# Editing a minibinder against a Nocardioides ATP-binding protein

The target is an ATP-binding protein from Nocardioides, possibly a single domain of it.

Target sequence: MSNQVGRLHVLIGLPGSGKSTFLRERFQVSHPEVAIFDDYQAHAIADQSDPQWSRNRPSAIETLRGGTPVLVSDISYCRASAIDRLVSLMRQDVPGVEIDLIYFANDPEAAAHNVRLRGRDQCEREIQLIREFSADYRPPASAMPGSAQSLEHR

Starting binder: SEIRRLQARIDQLLGENVQLHREIGELARTDAQMKALAEFREEFRRILARYKRERPTMGNGAAREIIRELERLQRKLKALKGRVERENAAAA

The two are predicted to dock like this:
Amino acid sequence: MSNQVGRLHVLIGLPGSGKSTFLRERFQVSHPEVAIFDDYQAHAIADQSDPQWSRNRPSAIETLRGGTPVLVSDISYCRASAIDRLVSLMRQDVPGVEIDLIYFANDPEAAAHNVRLRGRDQCEREIQLIREFSADYRPPASAMPGSAQSLEHR
Amino acid sequence: SEIRRLQARIDQLLGENVQLHREIGELARTDAQMKALAEFREEFRRILARYKRERPTMGNGAAREIIRELERLQRKLKALKGRVERENAAAA
């Protein structure tokens, strides 16, 4: 019987980079037990002093402590400081947690193209977010290329 | 107790099923191979959800049923792994 904590996966990329397609079609298929917290920081927590955390934080920690792996994803993790804070807090709250960072390449033109193909009401807002986050986004050279076919969302 | 022993076996089979999913996912090279694995992922998640829901109050019969389901799924996953391995070798 394993008393090990679950592994934390962090999925990182600009809006329109193909994160949802990758998660649904590749990651979840090969990781059937992983608990998914997409848009992890989108649920702002007024009673928390740290903007990195969501209302799902207690559930994510409980899940990891129980040995179940977790994936979190949020646009804010395109900023290195947000990743550093997430990692620091998770290691504090879940001692021994192993953390995998899964990056998409910084390709704002491909991401904007995909957002326009979706044709949603929020298209111009998402394109503005792509520009803002891309400016400081520094993924490693091994980052995955963006996808041109991300038409479905969760 | 017997229920604790059965639940320990379920935990073991869950881990073995997860490992097979990961191994097949690393081997898979085609969309068809990934689609075949995705069907077994759905079966696995249904069993896992049932186990999590029933674990606090389950009796021996329910535990044995889950064991049988996981063992059947494990056999399917091992067969898929072998098929993927053969298909990959033939394409080389």

All structures and binding outcomes described here are computed, not measured.

## Round 1

Binder Arg41 hydrogen-bonds to the target's Gln28 backbone and rests against Gln28, Val29 and Pro32, while binder Lys52 grazes target Thr68. What do R41E and K52R do?

Predicted affinity is much lower, and no reliable binding pose emerges. The charge reversal is the more drastic chemical change, but neither edit is tested alone.

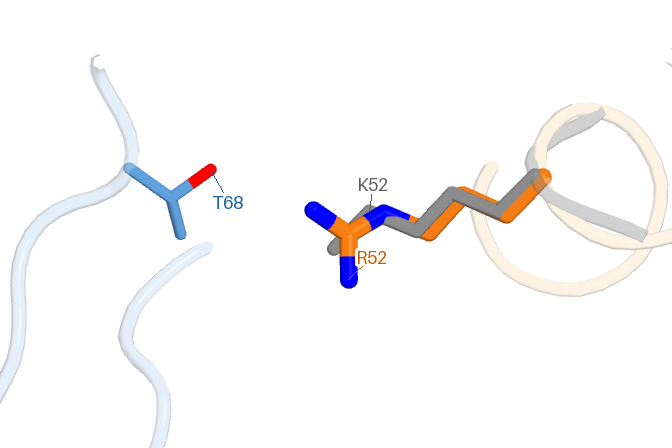
K52R overlaid on the earlier pose near target Thr68, with the old side chain gray, the new one orange and target residues blue. The close-ups each come from a single predicted structure, whose polar contacts are dashed; only those that persist from model to model count as bonds in the text.

## Round 2

Binder Gly25 and Ala28 lightly touch target Arg26, the glycine also brushes target Ser30, and binder Leu48 meets target Glu33. How do the larger side chains of G25T, A28W and L48R fare?

They are predicted to be very harmful. The binder has no clear placement, perhaps because the added bulk crowds the interface.

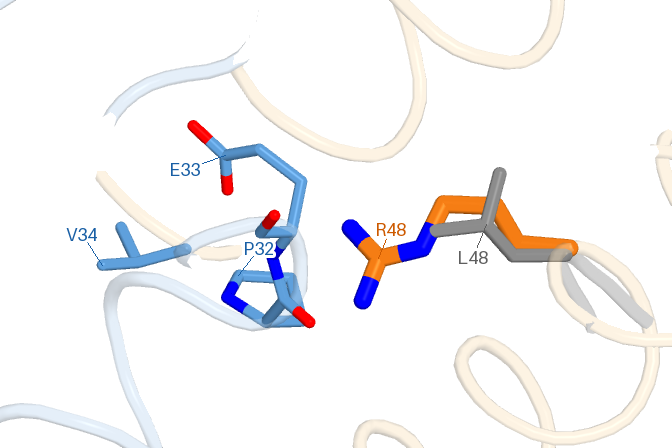
L48R overlaid on the earlier pose, with target Pro32, Glu33 and Val34.

## Round 3

Binder His21 and Ala38 contact target Pro32 and Val29 respectively, while binder Arg22 lies against target His31 and forms a salt bridge with Glu33. What follows from H21M, R22Q and A38V?

The variant is a far poorer predicted binder, with an uncertain pose. Glutamine cannot keep the salt bridge, though any of the edits could be responsible.

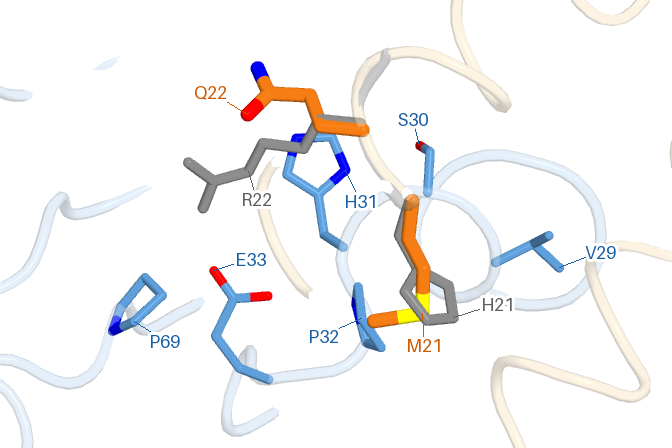
R22Q and H21M overlaid on the earlier pose, near target His31, Pro32 and Glu33.

## Round 4

Binder Arg41 and Arg45 hydrogen-bond to the target backbone at Gln28 and Pro32, and Ala28, in a binder loop, skims target Arg26. What is the effect of A28E, R41T and R45I?

The predicted effect is negative. No dependable complex forms, possibly because replacing both arginines leaves neither position able to reach that backbone.

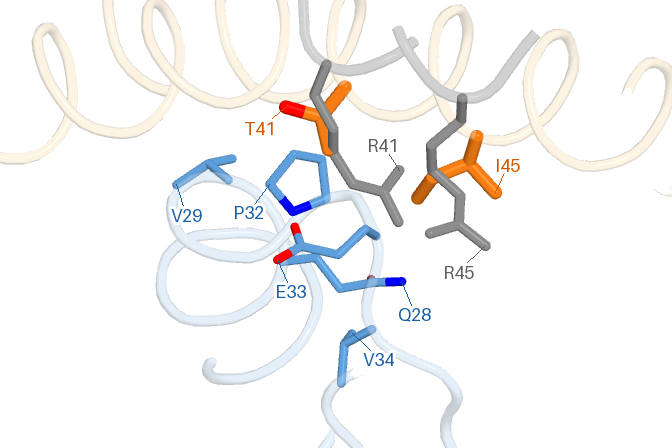
R41T and R45I beside target Gln28, Val29 and Pro32.

## Round 5

Binder Leu37 sits against target Val29, as does binder Arg41, while binder Arg22 pairs with target Glu33. Do R22Y, L37Y and R41M suit this surface?

They are expected to reduce affinity sharply. With no trustworthy pose, contacts cannot explain the loss.

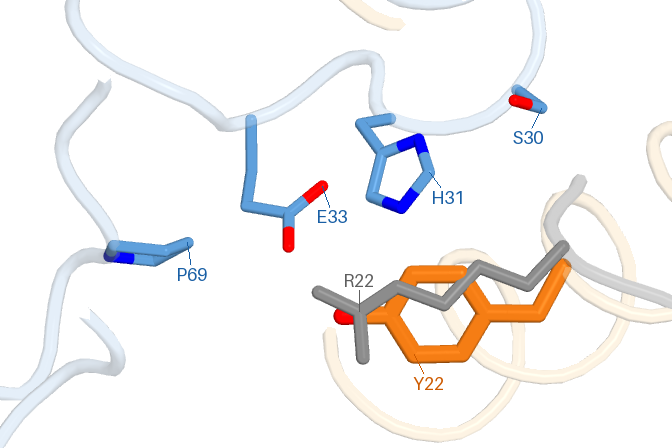
R22Y overlaid on the earlier pose, near target His31 and Glu33.

## Round 6

Binder Met34 leans on target Arg26 and Val29, binder Gly25 brushes target Arg26 and Ser30, and binder Arg22 holds its salt bridge. What happens with the polar edits R22N, G25D and M34Q?

Predicted affinity is far lower. The binding mode is unresolved, and losing methionine's nonpolar cover over target Val29 may contribute.

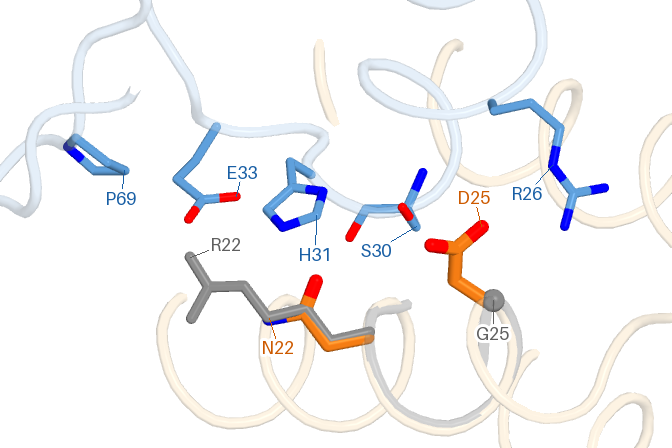
R22N and G25D overlaid on the earlier pose, near target Arg26, Ser30 and Glu33.

## Round 7

Binder Val18 and Phe44 both touch target Glu33, and the phenylalanine also meets target Pro32. How does the design respond to V18K and F44W?

The predicted effect is strongly negative. Lysine could in principle pair with the glutamate, but no convincing pose supports that idea.

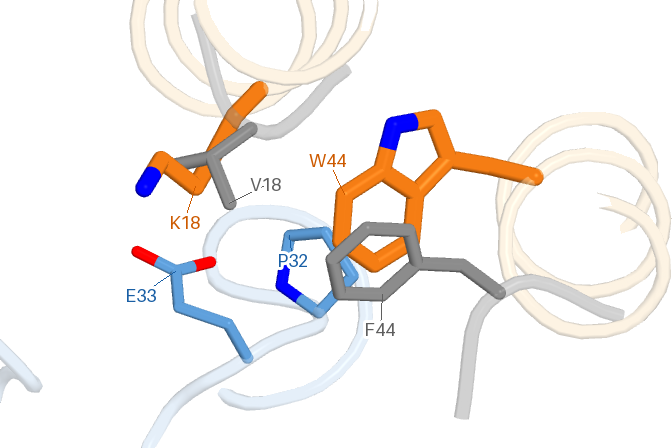
F44W and V18K beside target Pro32 and Glu33.

## Round 8

Leu37, on the binder's second helix, contacts target Val29. What does L37W do alone?

It is predicted to be very harmful, and the binder loses its well-defined placement. The large, rigid ring probably does not fit the space leucine occupies.

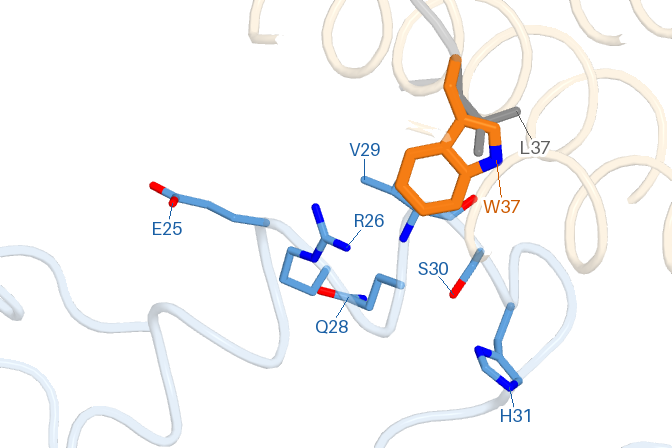
L37W overlaid on the earlier pose, near target Val29 and Ser30.

## Round 9

Binder Met34 and Ala38 share target Val29, with the methionine also touching target Arg26, and binder Phe44 covers target Pro32 and Glu33. Where do M34R, A38I and F44Y lead?

They give a much poorer predicted binder, so the starting design remains the running best. The pose is uncertain, and repulsion between the new arginine and target Arg26 is only one possible cause.

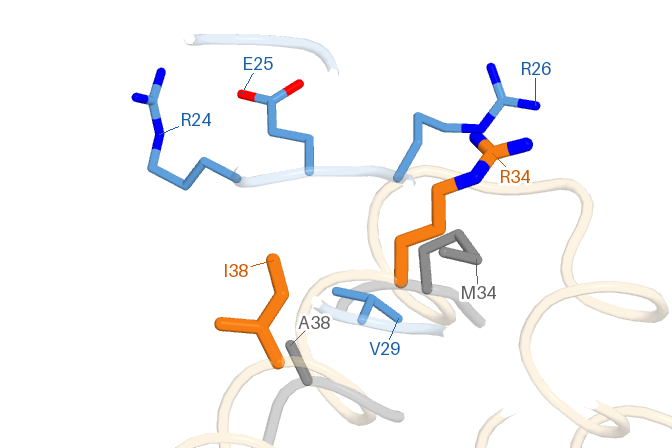
M34R and A38I beside target Glu25, Arg26 and Val29.

## Round 10

Binder Arg41 spans target Gln28, Val29 and Pro32 and bonds to the Gln28 backbone. What if R41A trims it to a methyl group?

Predicted affinity is much higher, and this becomes the running best. Binder Ala41 touches only target Val29. Binder Arg45 moves its hydrogen bond from the target's Pro32 backbone to that of Gln28 and settles against Pro32, while binder Arg22 gains a hydrogen bond to target His31.

A small side chain probably lets its neighbors seat better. The earlier replacements here are all larger and come with other edits.

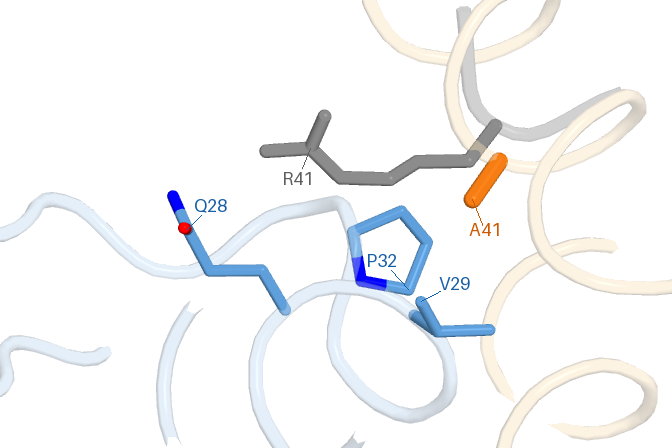
R41A beside target Gln28, Val29 and Pro32.

## Round 11

Binder Ala38 rests on target Val29. Does A38K change the picture?

It is predicted to be harmless, with affinity about level, and is not kept. Lysine retains the Val29 contact and forms a salt bridge with target Glu25. The cost of ordering and desolvating a flexible side chain may cancel that gain.

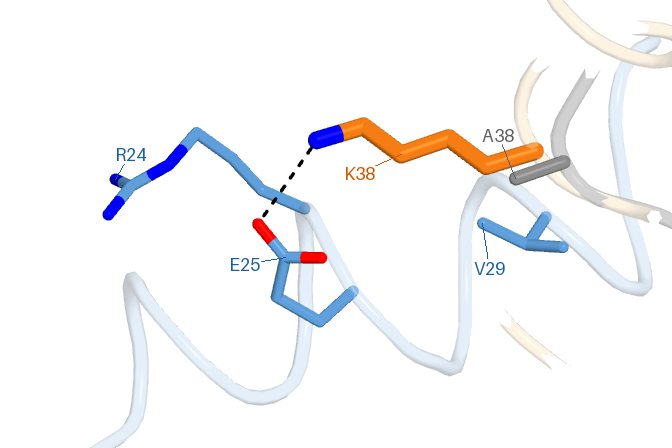
A38K beside target Arg24, Glu25 and Val29.

## Round 12

Binder Met34 contacts target Arg26 and Val29, and binder Arg45 now engages the target's Gln28 backbone and Pro32. What comes of M34E and R45N?

The pair is expected to reduce affinity greatly, and no reliable pose remains. Asparagine is probably too short for arginine's hydrogen bond, and glutamate may cover Val29 poorly.

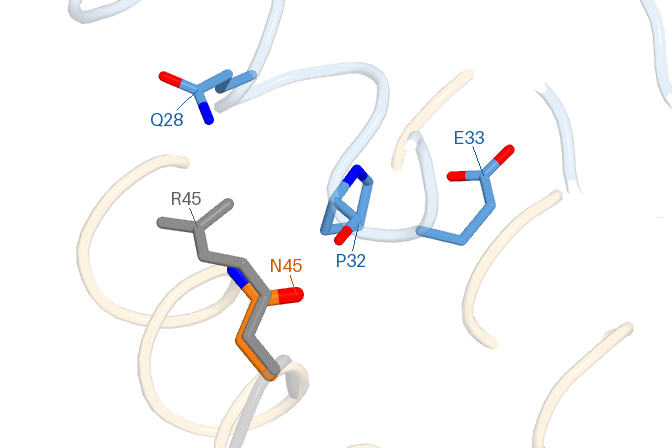
R45N overlaid on the earlier pose, near target Gln28, Pro32 and Glu33.

## Round 13

Binder Asp11 only grazes target Met1, while binder Leu37 presses on target Val29. How much do D11S and L37I matter?

Predicted affinity is far lower than for the running best. Serine makes no lasting contact and isoleucine still meets Val29, so the contacts do not explain a loss this large. Isoleucine's branching near the backbone may suit the helix less well.

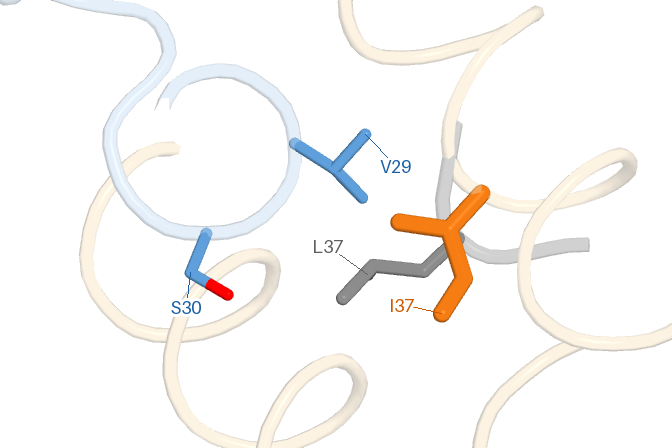
L37I beside target Val29 and Ser30.

## Round 14

Binder Arg22 hydrogen-bonds to target His31 and pairs with Glu33, while binder Ala38 touches target Val29. What results from R22H and A38E?

The predicted effect is positive, and both edits join the running best. Binder His22 lies against target His31, hydrogen-bonds to Glu33 and makes a backbone-to-backbone bond with Ser30. Binder Glu38 stays on target Val29.

Elsewhere, the binder's Gly25 backbone bonds to target Arg26, binder Lys52 bonds to target Thr68, and binder Ala41 reaches target Pro32. The shorter histidine may allow a closer approach, though neither edit is isolated.

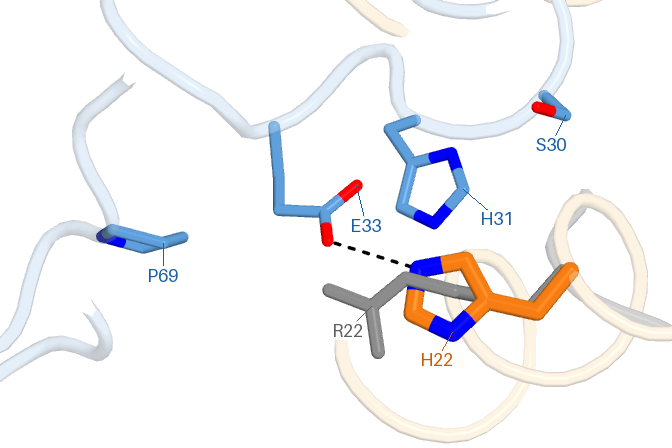
R22H beside target Ser30, His31 and Glu33.

## Round 15

Binder His21 touches target Pro32, binder Met34 meets target Arg26 and Val29, and binder Phe44 lies over target Pro32 and Glu33. How do H21F, M34W and F44Y fare together?

They are expected to enhance affinity, and all are carried forward. The new rings keep those contacts, and binder Phe21, Trp34 and Leu37 now reach target Ser30. Binder Asp31 gains a salt bridge with target Arg26. In exchange, the binder loses its Gly25 hydrogen bond, Ala41's contact with target Pro32 and Leu48's with target Glu33.

Broader aromatic packing plausibly outweighs those losses. F44Y also appears in the unfavorable set of round 9, a reminder that a group's outcome does not establish each member's effect.

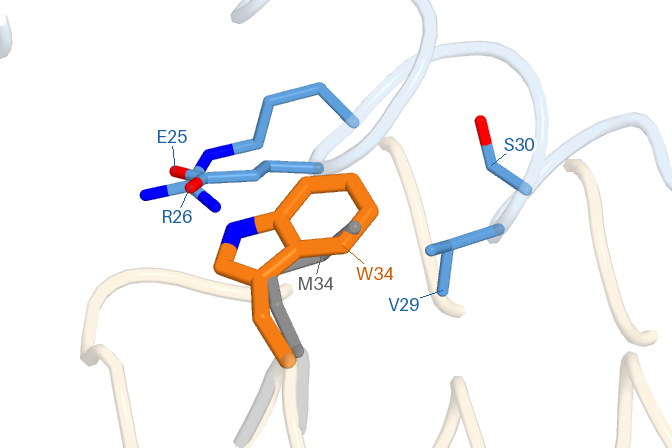
M34W beside target Arg26, Val29 and Ser30.

## Round 16

Binder Arg55 makes glancing contact with target Met1. What does the charge-preserving R55K do?

Predicted affinity is essentially unchanged, and the running best stands. Lysine has no consistent target contact, suggesting that this position is peripheral.

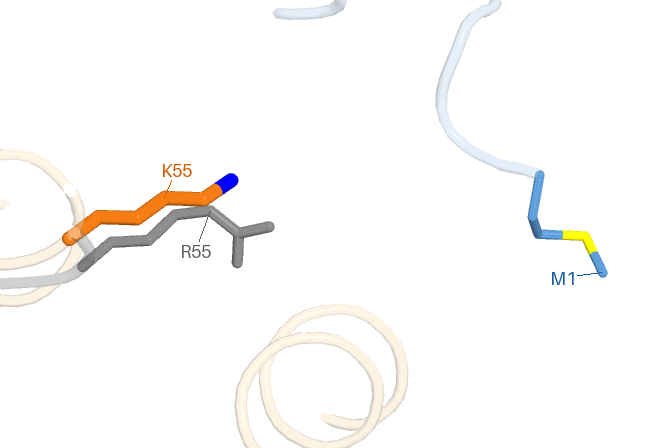
R55K beside target Met1.

## What the predictions favor

The best design overall comes from round 15. It carries H21F, R22H, M34W, A38E, R41A and F44Y and is a far better predicted binder than the start.

Final sequence: SEIRRLQARIDQLLGENVQLFHEIGELARTDAQWKALEEFAEEYRRILARYKRERPTMGNGAAREIIRELERLQRKLKALKGRVERENAAAA

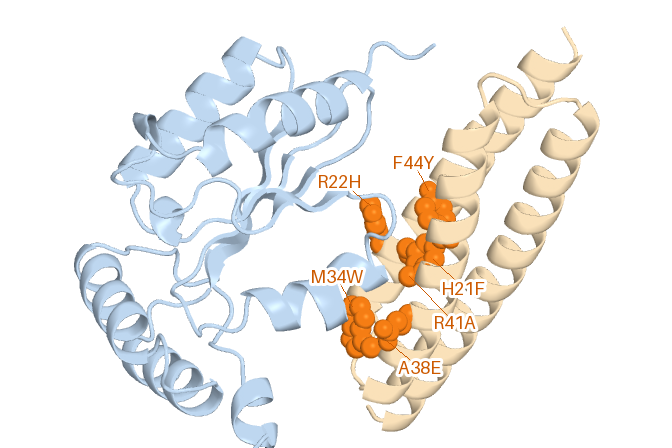
The final complex, with the target pale blue, the binder pale orange and side chains that differ from the start as orange spheres.

The predictions favor close, largely nonpolar packing around target Val29, Ser30 and Pro32. On the binder, that means aromatic rings at 21, 34 and 44, leucine at 37 and a small residue at 41, where alanine gives the only gain traced to a single edit. Position 38 is more tolerant, accepting alanine, lysine or glutamate.

Polar contacts frame this patch: binder His22 with target Glu33, binder Asp31 with target Arg26, and binder Arg45 with the target's Gln28 backbone. Binder Val18 adds packing against Glu33.

The clearest thing to avoid is tryptophan at binder position 37. Other replacements of Leu37, polar or charged residues at 34, and removal of Arg45 also accompany lower predicted affinity, although only in combination with other edits.